# A nanobody against a BrnT family toxin

How do you grip a surface that is greasy and charged at once? Our site, on a BrnT family toxin from the Microgenomates group, mixes tryptophans and aliphatic side chains with glutamates, arginines and exposed strand backbone. A binder has to cover the nonpolar patches without stranding the polar groups beside them. All the structures here are models, and every effect on binding is a computed estimate that no experiment has checked.

Here is the target: MTVIKSLVWDDWNIDHIARHNVNPEEVEWVCSTRNVFAKGKQGTYKVIGQTQSGRYLTVIVAPRGRGWFYPVTARDSDKKEKRNVKNKIRT

And here is the starting nanobody: EVQLVESGGGLVQAGGSLGLSCSASGLTFRPQYMGWYRQAPGKQREFVARISIFGFPIYADTVKGRFTISRDNAKNTVYLQMNSLKPEDTAVYYCSSEVDPYDEYWGQGTLVTVSS

Predicted starting complex, target first:
């Protein structure tokens, strides 16, 4: 189950996530497969899930309407975030 | 004026293969997603496949493993390779091009008929 239908990509967010060694394909996978979707700061949302290779990512997205979201940043998930997604996926 | 033109539809026997293409012209910005939907007689339009600007594909469960979507960003063209076709794949196939949430374009459709 996913809330996110589509993502908006531009040069800025591609370059920004690359600084954390994350590529758009990894973000697309996390956002389109089973994940934890939670409210974040200032109208953003946190998306926590695994890439195809099993890497745990936390993606911060901003809504753009009609199920489209803009990935603002992405990083490796911390211990609490990994535990949250493992519990949701296992149930 | 934005135009999406599908090609490659036709009649094919069950188990056969068919390749569709769709060229978009008149776009100011490269689409974030291009894709294919289909509509069988008396049914609602259903999602088939789509592909992101970076080549990440998403497929409907009913076509996974049989269909392959690809795109050529320089030509604003999307392709759908359909293998192991079944009679239930018979439909009008529509090309879509999504620039952003509010700029979405559709082709006129191309008929694919799969006979048993």
């Amino acid at each position: 189950m996913t809330v996110i239908k589509s993502l908006v990509w531009d040069d800025w967010n591609i370059d920004h996530i690359a600084r954390h060694n994350v590529n758009p394909e990894e973000v697309e996978w996390v956002c389109s497969t089973r994940n934890v979707f939670a409210k974040g700061k200032q109208g953003t949302y946190k998306v926590i899930g695994q890439t195809q290779s099993g890497r745990y990512l936390t993606v911060i997205v901003a809504p753009r309407g009609r199920g489209w979201f803009y990935p603002v940043t992405a990083r490796d998930s911390d211990k609490k975030e990994k535990r949250n997604v493992k519990n949701k996926i296992r149930t | 004026e934005v135009q999406l033109v599908e090609s490659g539809g036709g009649l094919v026997q069950a188990g056969g293969s068919l390749g569709l293409s769709c060229s978009a012209s008149g776009l100011t910005f490269r689409p974030q997603y291009m894709g294919w939907y289909r509509q069988a007689p008396g049914k609602q339009r259903e999602f088939v496949a789509r592909i992101s600007i970076f080549g990440f594909p998403i497929y409907a469960d009913t076509v996974k493993g049989r269909f392959t979507i690809s795109r050529d960003n320089a030509k604003n063209t999307v392709y759908l390779q359909m293998n192991s076709l079944k009679p239930e794949d018979t439909a009008v196939y529509y090309c879509s091009s999504e620039v952003d949430p509010y700029d979405e374009y559709w082709g006129q459709g191309t008929l694919v008929t799969v006979s048993s």

Residues are numbered sequentially along each chain, with no antibody scheme. Each design makes one substitution in the parent sequence, meaning the best one so far.

## CDR3 and the target's Trp68

We begin with P101T. The binder's Pro101 rests against target Arg64 and Trp68, and its backbone hydrogen-bonds to Arg66. Threonine is predicted to destabilize the complex severely. No reliable binding pose emerges, so we can only infer that the proline ring supplies a shape the loop needs.

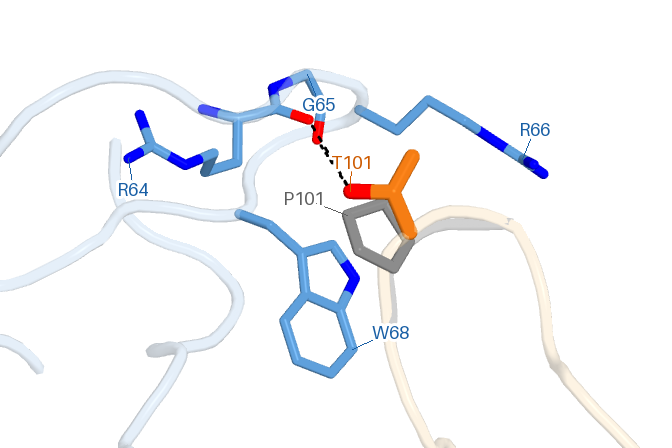
P101T near target Arg64, Gly65, Arg66 and Trp68, with the old side chain in gray, the new one in orange and target residues in blue. Only one of the repeated predictions is pictured each time, with dashes for its possible hydrogen bonds; the discussion ignores those that don't recur across predictions.

Nearby, E98F replaces a glutamate that lies against the target's Trp68. The prediction is a destabilized complex, again with an uncertain pose. Pairing aromatic rings sounds attractive, but the bulkier side chain may not fit here.

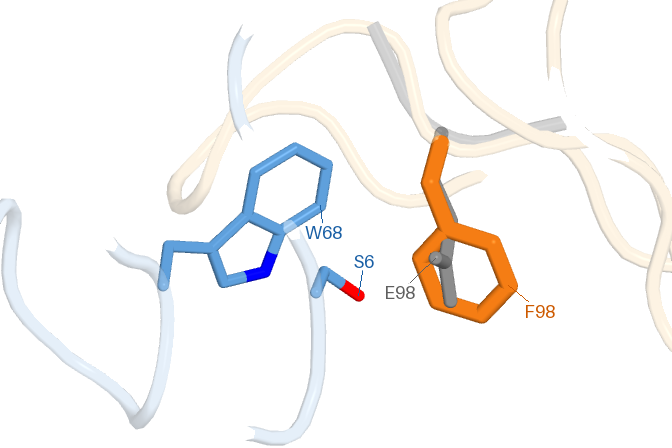
E98F beside target Ser6 and Trp68.

In D100G, we remove an aspartate that only grazes target Trp68. This is predicted to stabilize the complex, and Gly100 enters the parent sequence. The contact stays marginal, so the gain may come from backbone freedom next to the proline, or from shedding an awkward side chain.

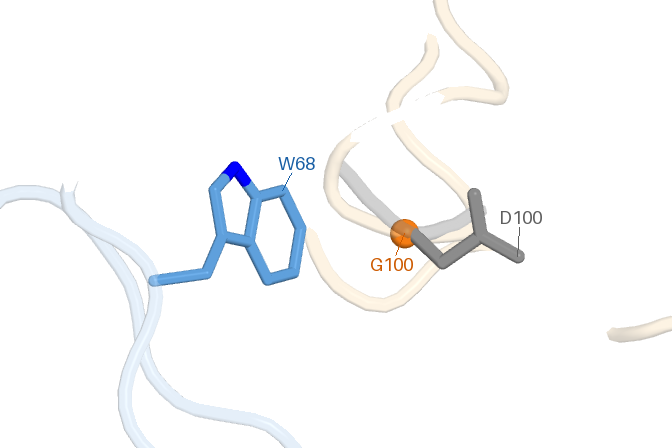
D100G with target Trp68.

## CDR2 and its flanks

Now consider R50L. The binder's Arg50 hydrogen-bonds to target Ser6 and the backbone of Lys5. A large destabilization is predicted, and the nanobody finds no convincing placement. Leucine's side chain cannot donate hydrogen bonds, which probably costs the binder its hold on this strand.

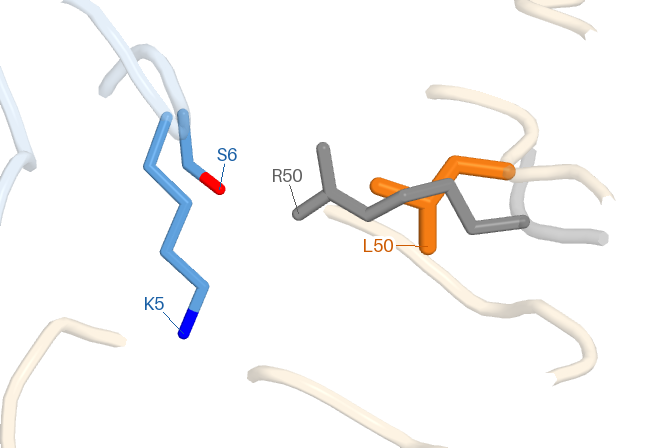
R50L beside target Lys5 and Ser6.

I58E takes us to the rim, where the binder's isoleucine just brushes target Ser32. Glutamate is predicted to stabilize the complex, so we carry it forward. It barely reaches Ser32 either, and the contacts offer no explanation. Perhaps a polar residue suits this peripheral position.

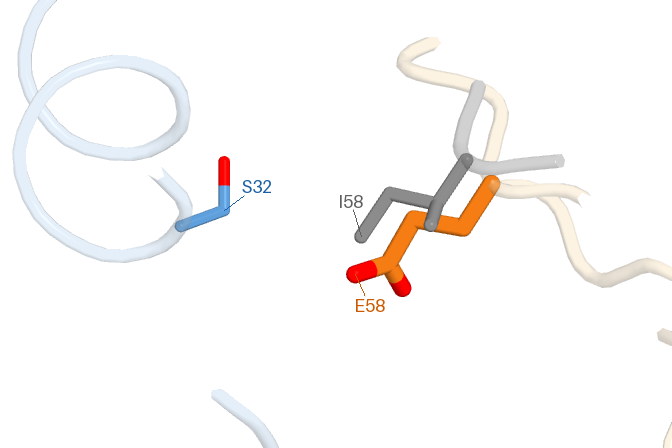
I58E near target Ser32.

## Between the CDR3 turn and the target's helices

P101G removes the ring that sits against target Arg64 and Trp68. The complex is predicted to be strongly destabilized, with no dependable pose. Glycine offers neither proline's packing surface nor its rigidity, so what helps at position 100 does not transfer next door.

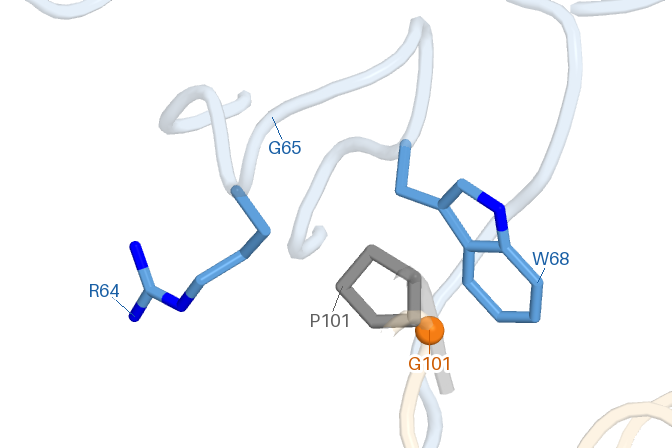
P101G laid onto the parent's pose, with target Arg64, Gly65 and Trp68.

In the current parent, the binder's Ser52 hydrogen-bonds to target Glu28. What happens with S52R? It is predicted to destabilize the complex. The arginine does form a salt bridge with Glu28, but the pose shifts. Binder Phe29 now meets target Val8 and Asp10, and binder Arg30 makes a backbone hydrogen bond with Trp9. Meanwhile, binder Gln32 loses target Val8 and Trp9, and Tyr33 leaves Ser6. Accommodating the long side chain seems to cost more than the salt bridge returns.

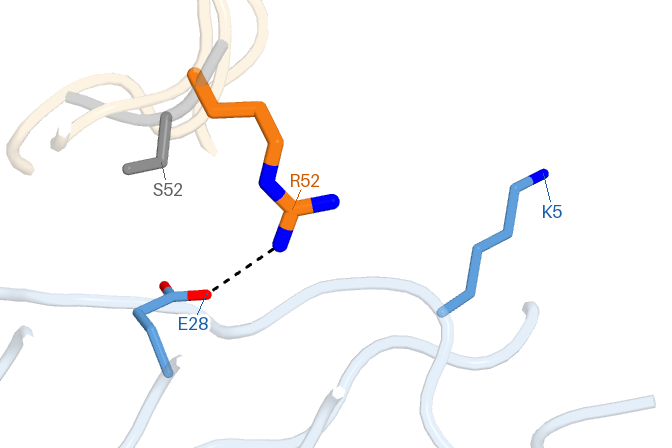
S52R with target Lys5 and Glu28.

G100D puts aspartate back where the binder's glycine skims target Trp68, now with Glu58 present. The predicted destabilization is large. Aspartate still hardly touches the tryptophan, which suggests an effect on the loop itself.

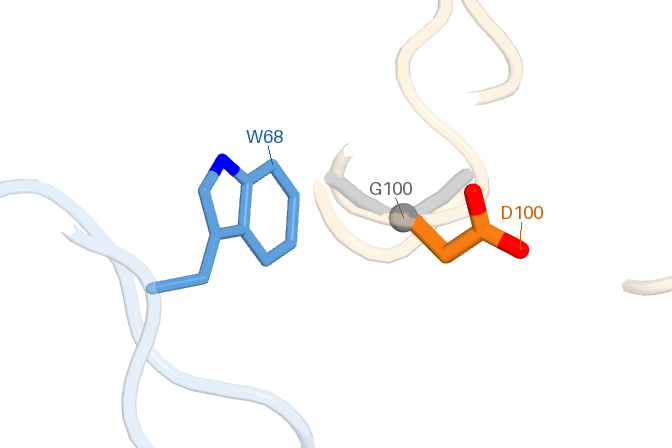
G100D with target Trp68.

With P101F, an aromatic ring replaces the proline that contacts target Arg64, Arg66 and Trp68. This is predicted to destabilize the complex greatly, and the pose is unresolved. Small, polar and aromatic replacements have all fared badly, pointing to proline's particular geometry.

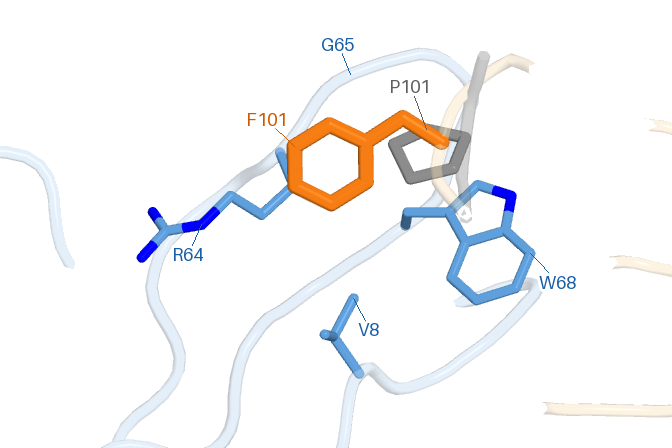
P101F among target Val8, Arg64, Gly65 and Trp68.

S52F swaps the serine bonded to target Glu28 for phenylalanine. We get a sharp predicted destabilization. The ring packs against target Trp9, Pro24 and Glu28, while binder Gln32 gains packing on Trp9, Tyr33 on Glu28 and Phe56 on Glu25. But the serine's hydrogen bond is gone, Gln32 leaves Val8, and binder Phe54 loses Trp9. As with arginine, bulk appears to crowd out better interactions.

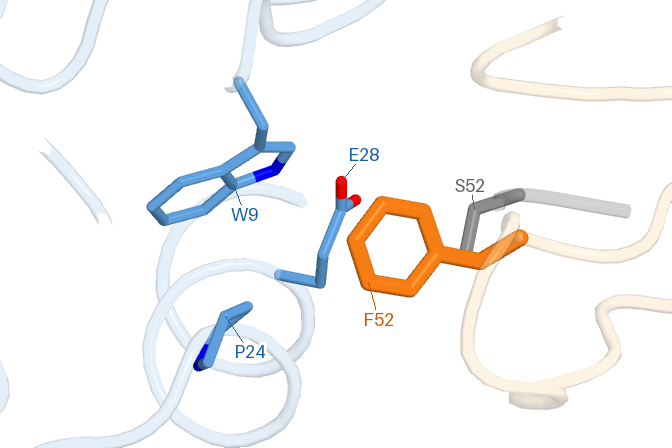
S52F against target Trp9, Pro24 and Glu28.

## The surface around the target's Trp9 and Leu7

F54K changes a binder phenylalanine nestled among target Trp9, Ile14, Pro24 and Glu25. Lysine is predicted to destabilize the complex. It keeps Ile14 and Pro24 but loses the others, although binder Ile53 picks up Trp9 and Phe56 picks up Glu25. Despite the nearby acids, this mostly nonpolar patch probably prefers a broad ring to a charge.

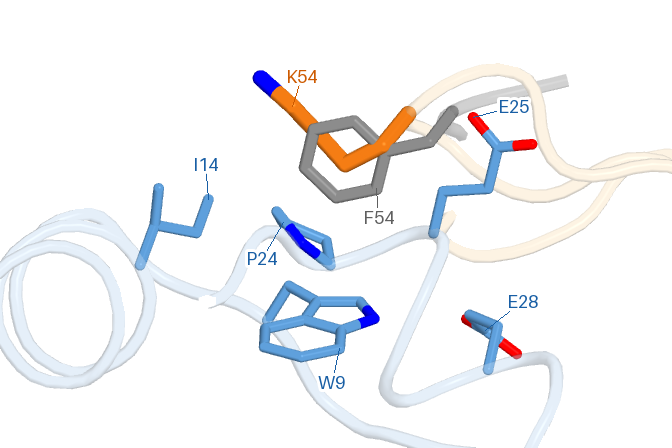
F54K among target Trp9, Ile14, Pro24, Glu25 and Glu28.

Y33F deletes just a hydroxyl, from a binder tyrosine that lies on target Ser6 and Trp68 and hydrogen-bonds to the Leu7 backbone. Destabilization is the predicted result. The ring's packing survives, but the Leu7 bond disappears. Binder Arg50 also loses its bonds to Lys5 and Ser6, and Phe56 comes off Glu28. The hydroxyl may help align the surrounding interface.

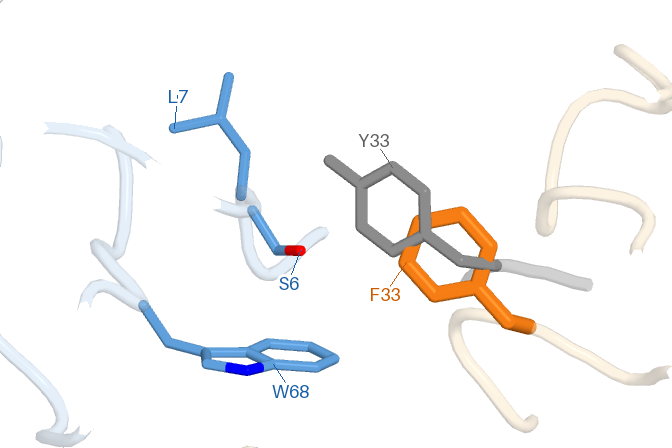
Y33F beside target Ser6, Leu7 and Trp68.

## CDR3 and the neighboring strand

The binder's Val99 has only a glancing contact with target Trp68. V99K is predicted to leave the complex about as stable as before, and we keep valine. Lysine is similarly remote, so its charge can presumably stay in solvent.

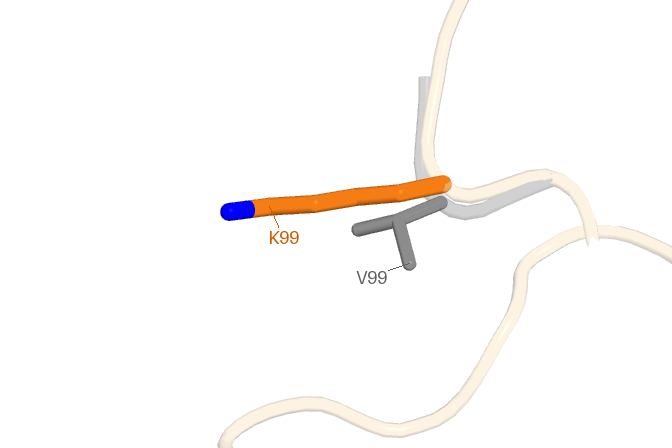
V99K, with no target residue close enough to be drawn.

R50S shortens the binder arginine that bonds to target Lys5 and Ser6. Serine is predicted to be highly destabilizing, and no trustworthy pose is found. Taken with leucine, this suggests that the position needs both reach and hydrogen-bond donors.

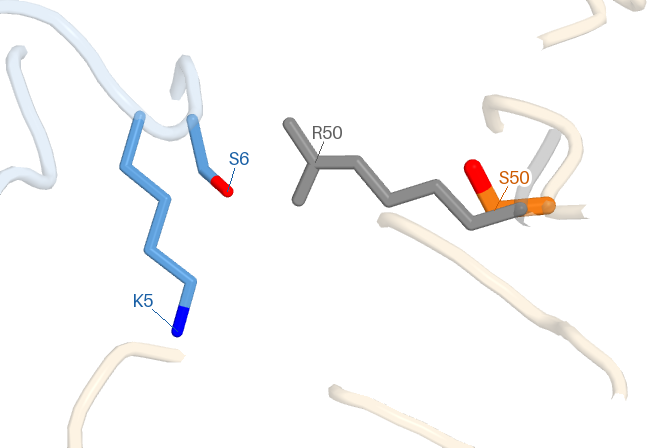
R50S near target Lys5 and Ser6.

G100R puts a long, positive side chain in place of the glycine at the fringe of target Trp68. It is predicted to destabilize the complex. Arginine scarcely contacts the tryptophan, while binder Pro101 gains packing on target Val8 and loses its backbone bond to Arg66. The loop seems to have been nudged out of position.

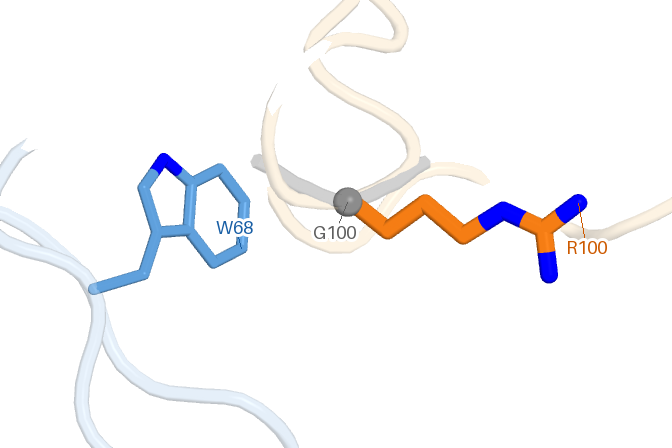
G100R with target Trp68.

G100L offers a nonpolar side chain at that same lightly contacting position. The complex is predicted to be heavily destabilized, and its pose becomes doubtful. Acidic, basic and hydrophobic residues all trail glycine, so flexibility or small size is a likelier explanation than charge.

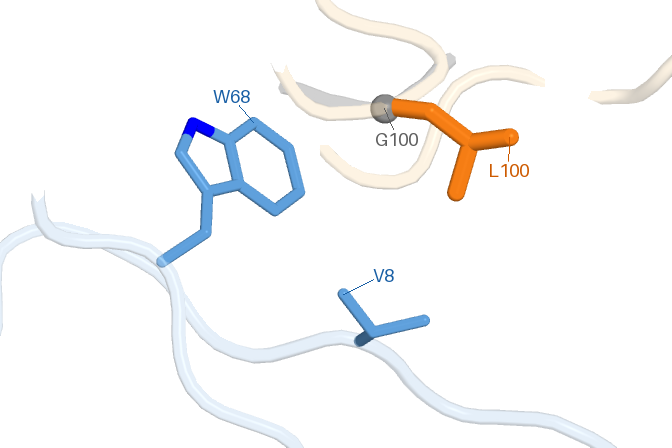
G100L near target Val8 and Trp68.

Further along, the binder's Tyr102 lies against target Arg66, and Y102I trades it for a branched aliphatic residue. A major destabilization is predicted. Isoleucine makes little contact with Arg66, and Pro101 loses its backbone bond to that residue. A flat aromatic face is a good partner for arginine and may also steady the loop.

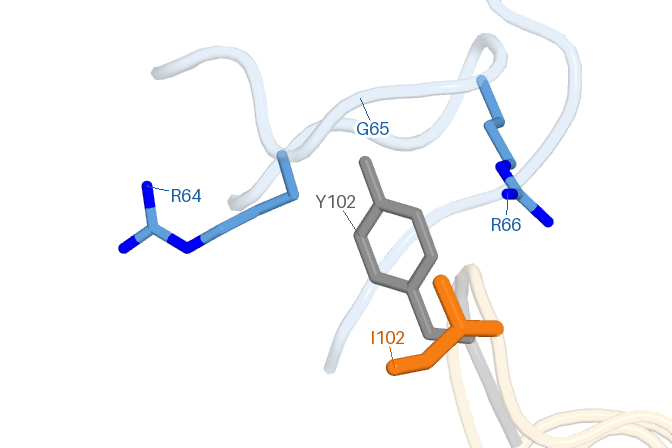
Y102I beside target Arg64, Gly65 and Arg66.

## CDR2 beside the target's tryptophans

F56M replaces a binder ring that covers target Glu28, Trp29 and Ser32. Methionine is predicted to stabilize the complex and joins the parent sequence. It keeps Glu28 and Trp29 while giving up Ser32. Added contact cannot explain the gain, but a flexible side chain may follow the helix surface more comfortably.

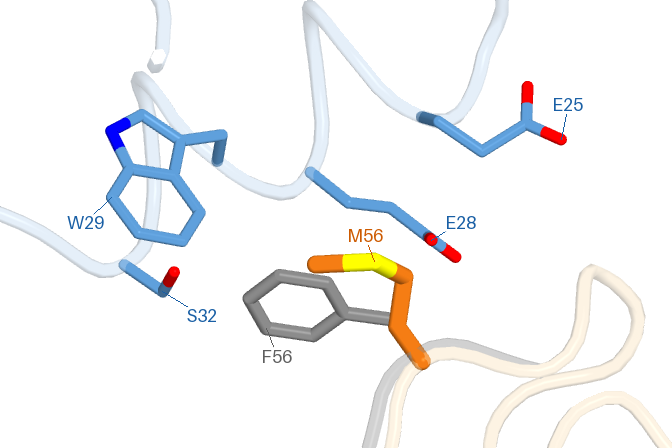
F56M with target Glu25, Glu28, Trp29 and Ser32.

I53L rearranges the branching of a binder side chain that lightly touches target Trp9. Predicted stability is essentially unchanged, so isoleucine stays. Leucine makes the same faint contact, and the target seems indifferent between them.

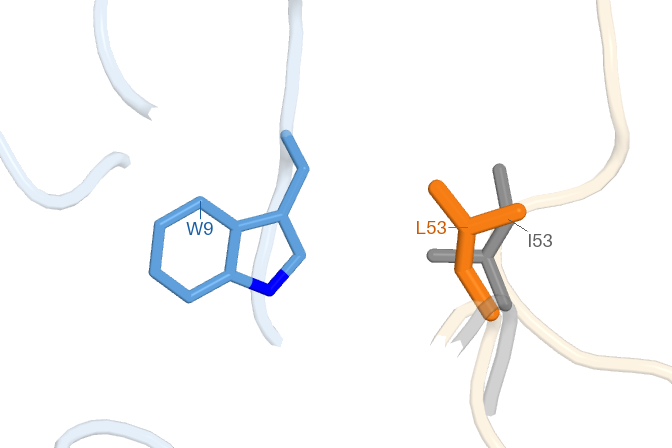
I53L near target Trp9.

## What this target wants

The best design overall combines D100G, I58E and F56M. Its modeled interface is confident, and its complex is predicted to be far more stable than the starting one.

Here is its sequence: EVQLVESGGGLVQAGGSLGLSCSASGLTFRPQYMGWYRQAPGKQREFVARISIFGMPEYADTVKGRFTISRDNAKNTVYLQMNSLKPEDTAVYYCSSEVGPYDEYWGQGTLVTVSS

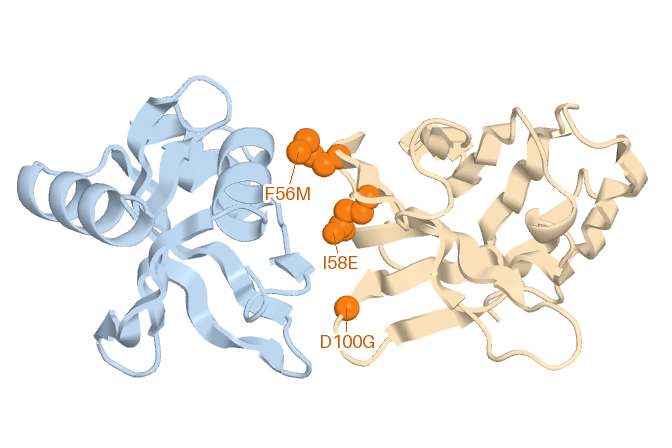
The final complex, with the target in pale blue, the binder in pale orange and the side chains that differ from the start as orange spheres.

Along the target's strand, the predictions favor precise hydrogen bonding: the binder's long Arg50 reaching target Lys5 and Ser6, and its Tyr33 keeping the hydroxyl for the Leu7 backbone. Binder Gln32, never varied here, bonds to the Trp9 backbone and packs on Val8 and Trp68.

On the helical side, they favor a small, polar Ser52 facing target Glu28, an aromatic Phe54 among Trp9, Ile14 and Pro24, and a pliable Met56 against Glu28 and Trp29. Around target Arg64, Arg66 and Trp68, they favor a binder loop with Glu98, an unencumbered Gly100, a rigid Pro101 and an aromatic Tyr102. At the binder's rim, glutamate is preferred to isoleucine at 58, while positions 53 and 99 tolerate the substitutions tried.

The predictions argue against bulk at binder positions 52 and 98, a side chain at 100, replacing the proline, or giving up the rings at 54 and 102 and the hydrogen-bond donors at 33 and 50. On this surface, a new salt bridge or extra packing is unlikely to pay if it displaces contacts that already fit.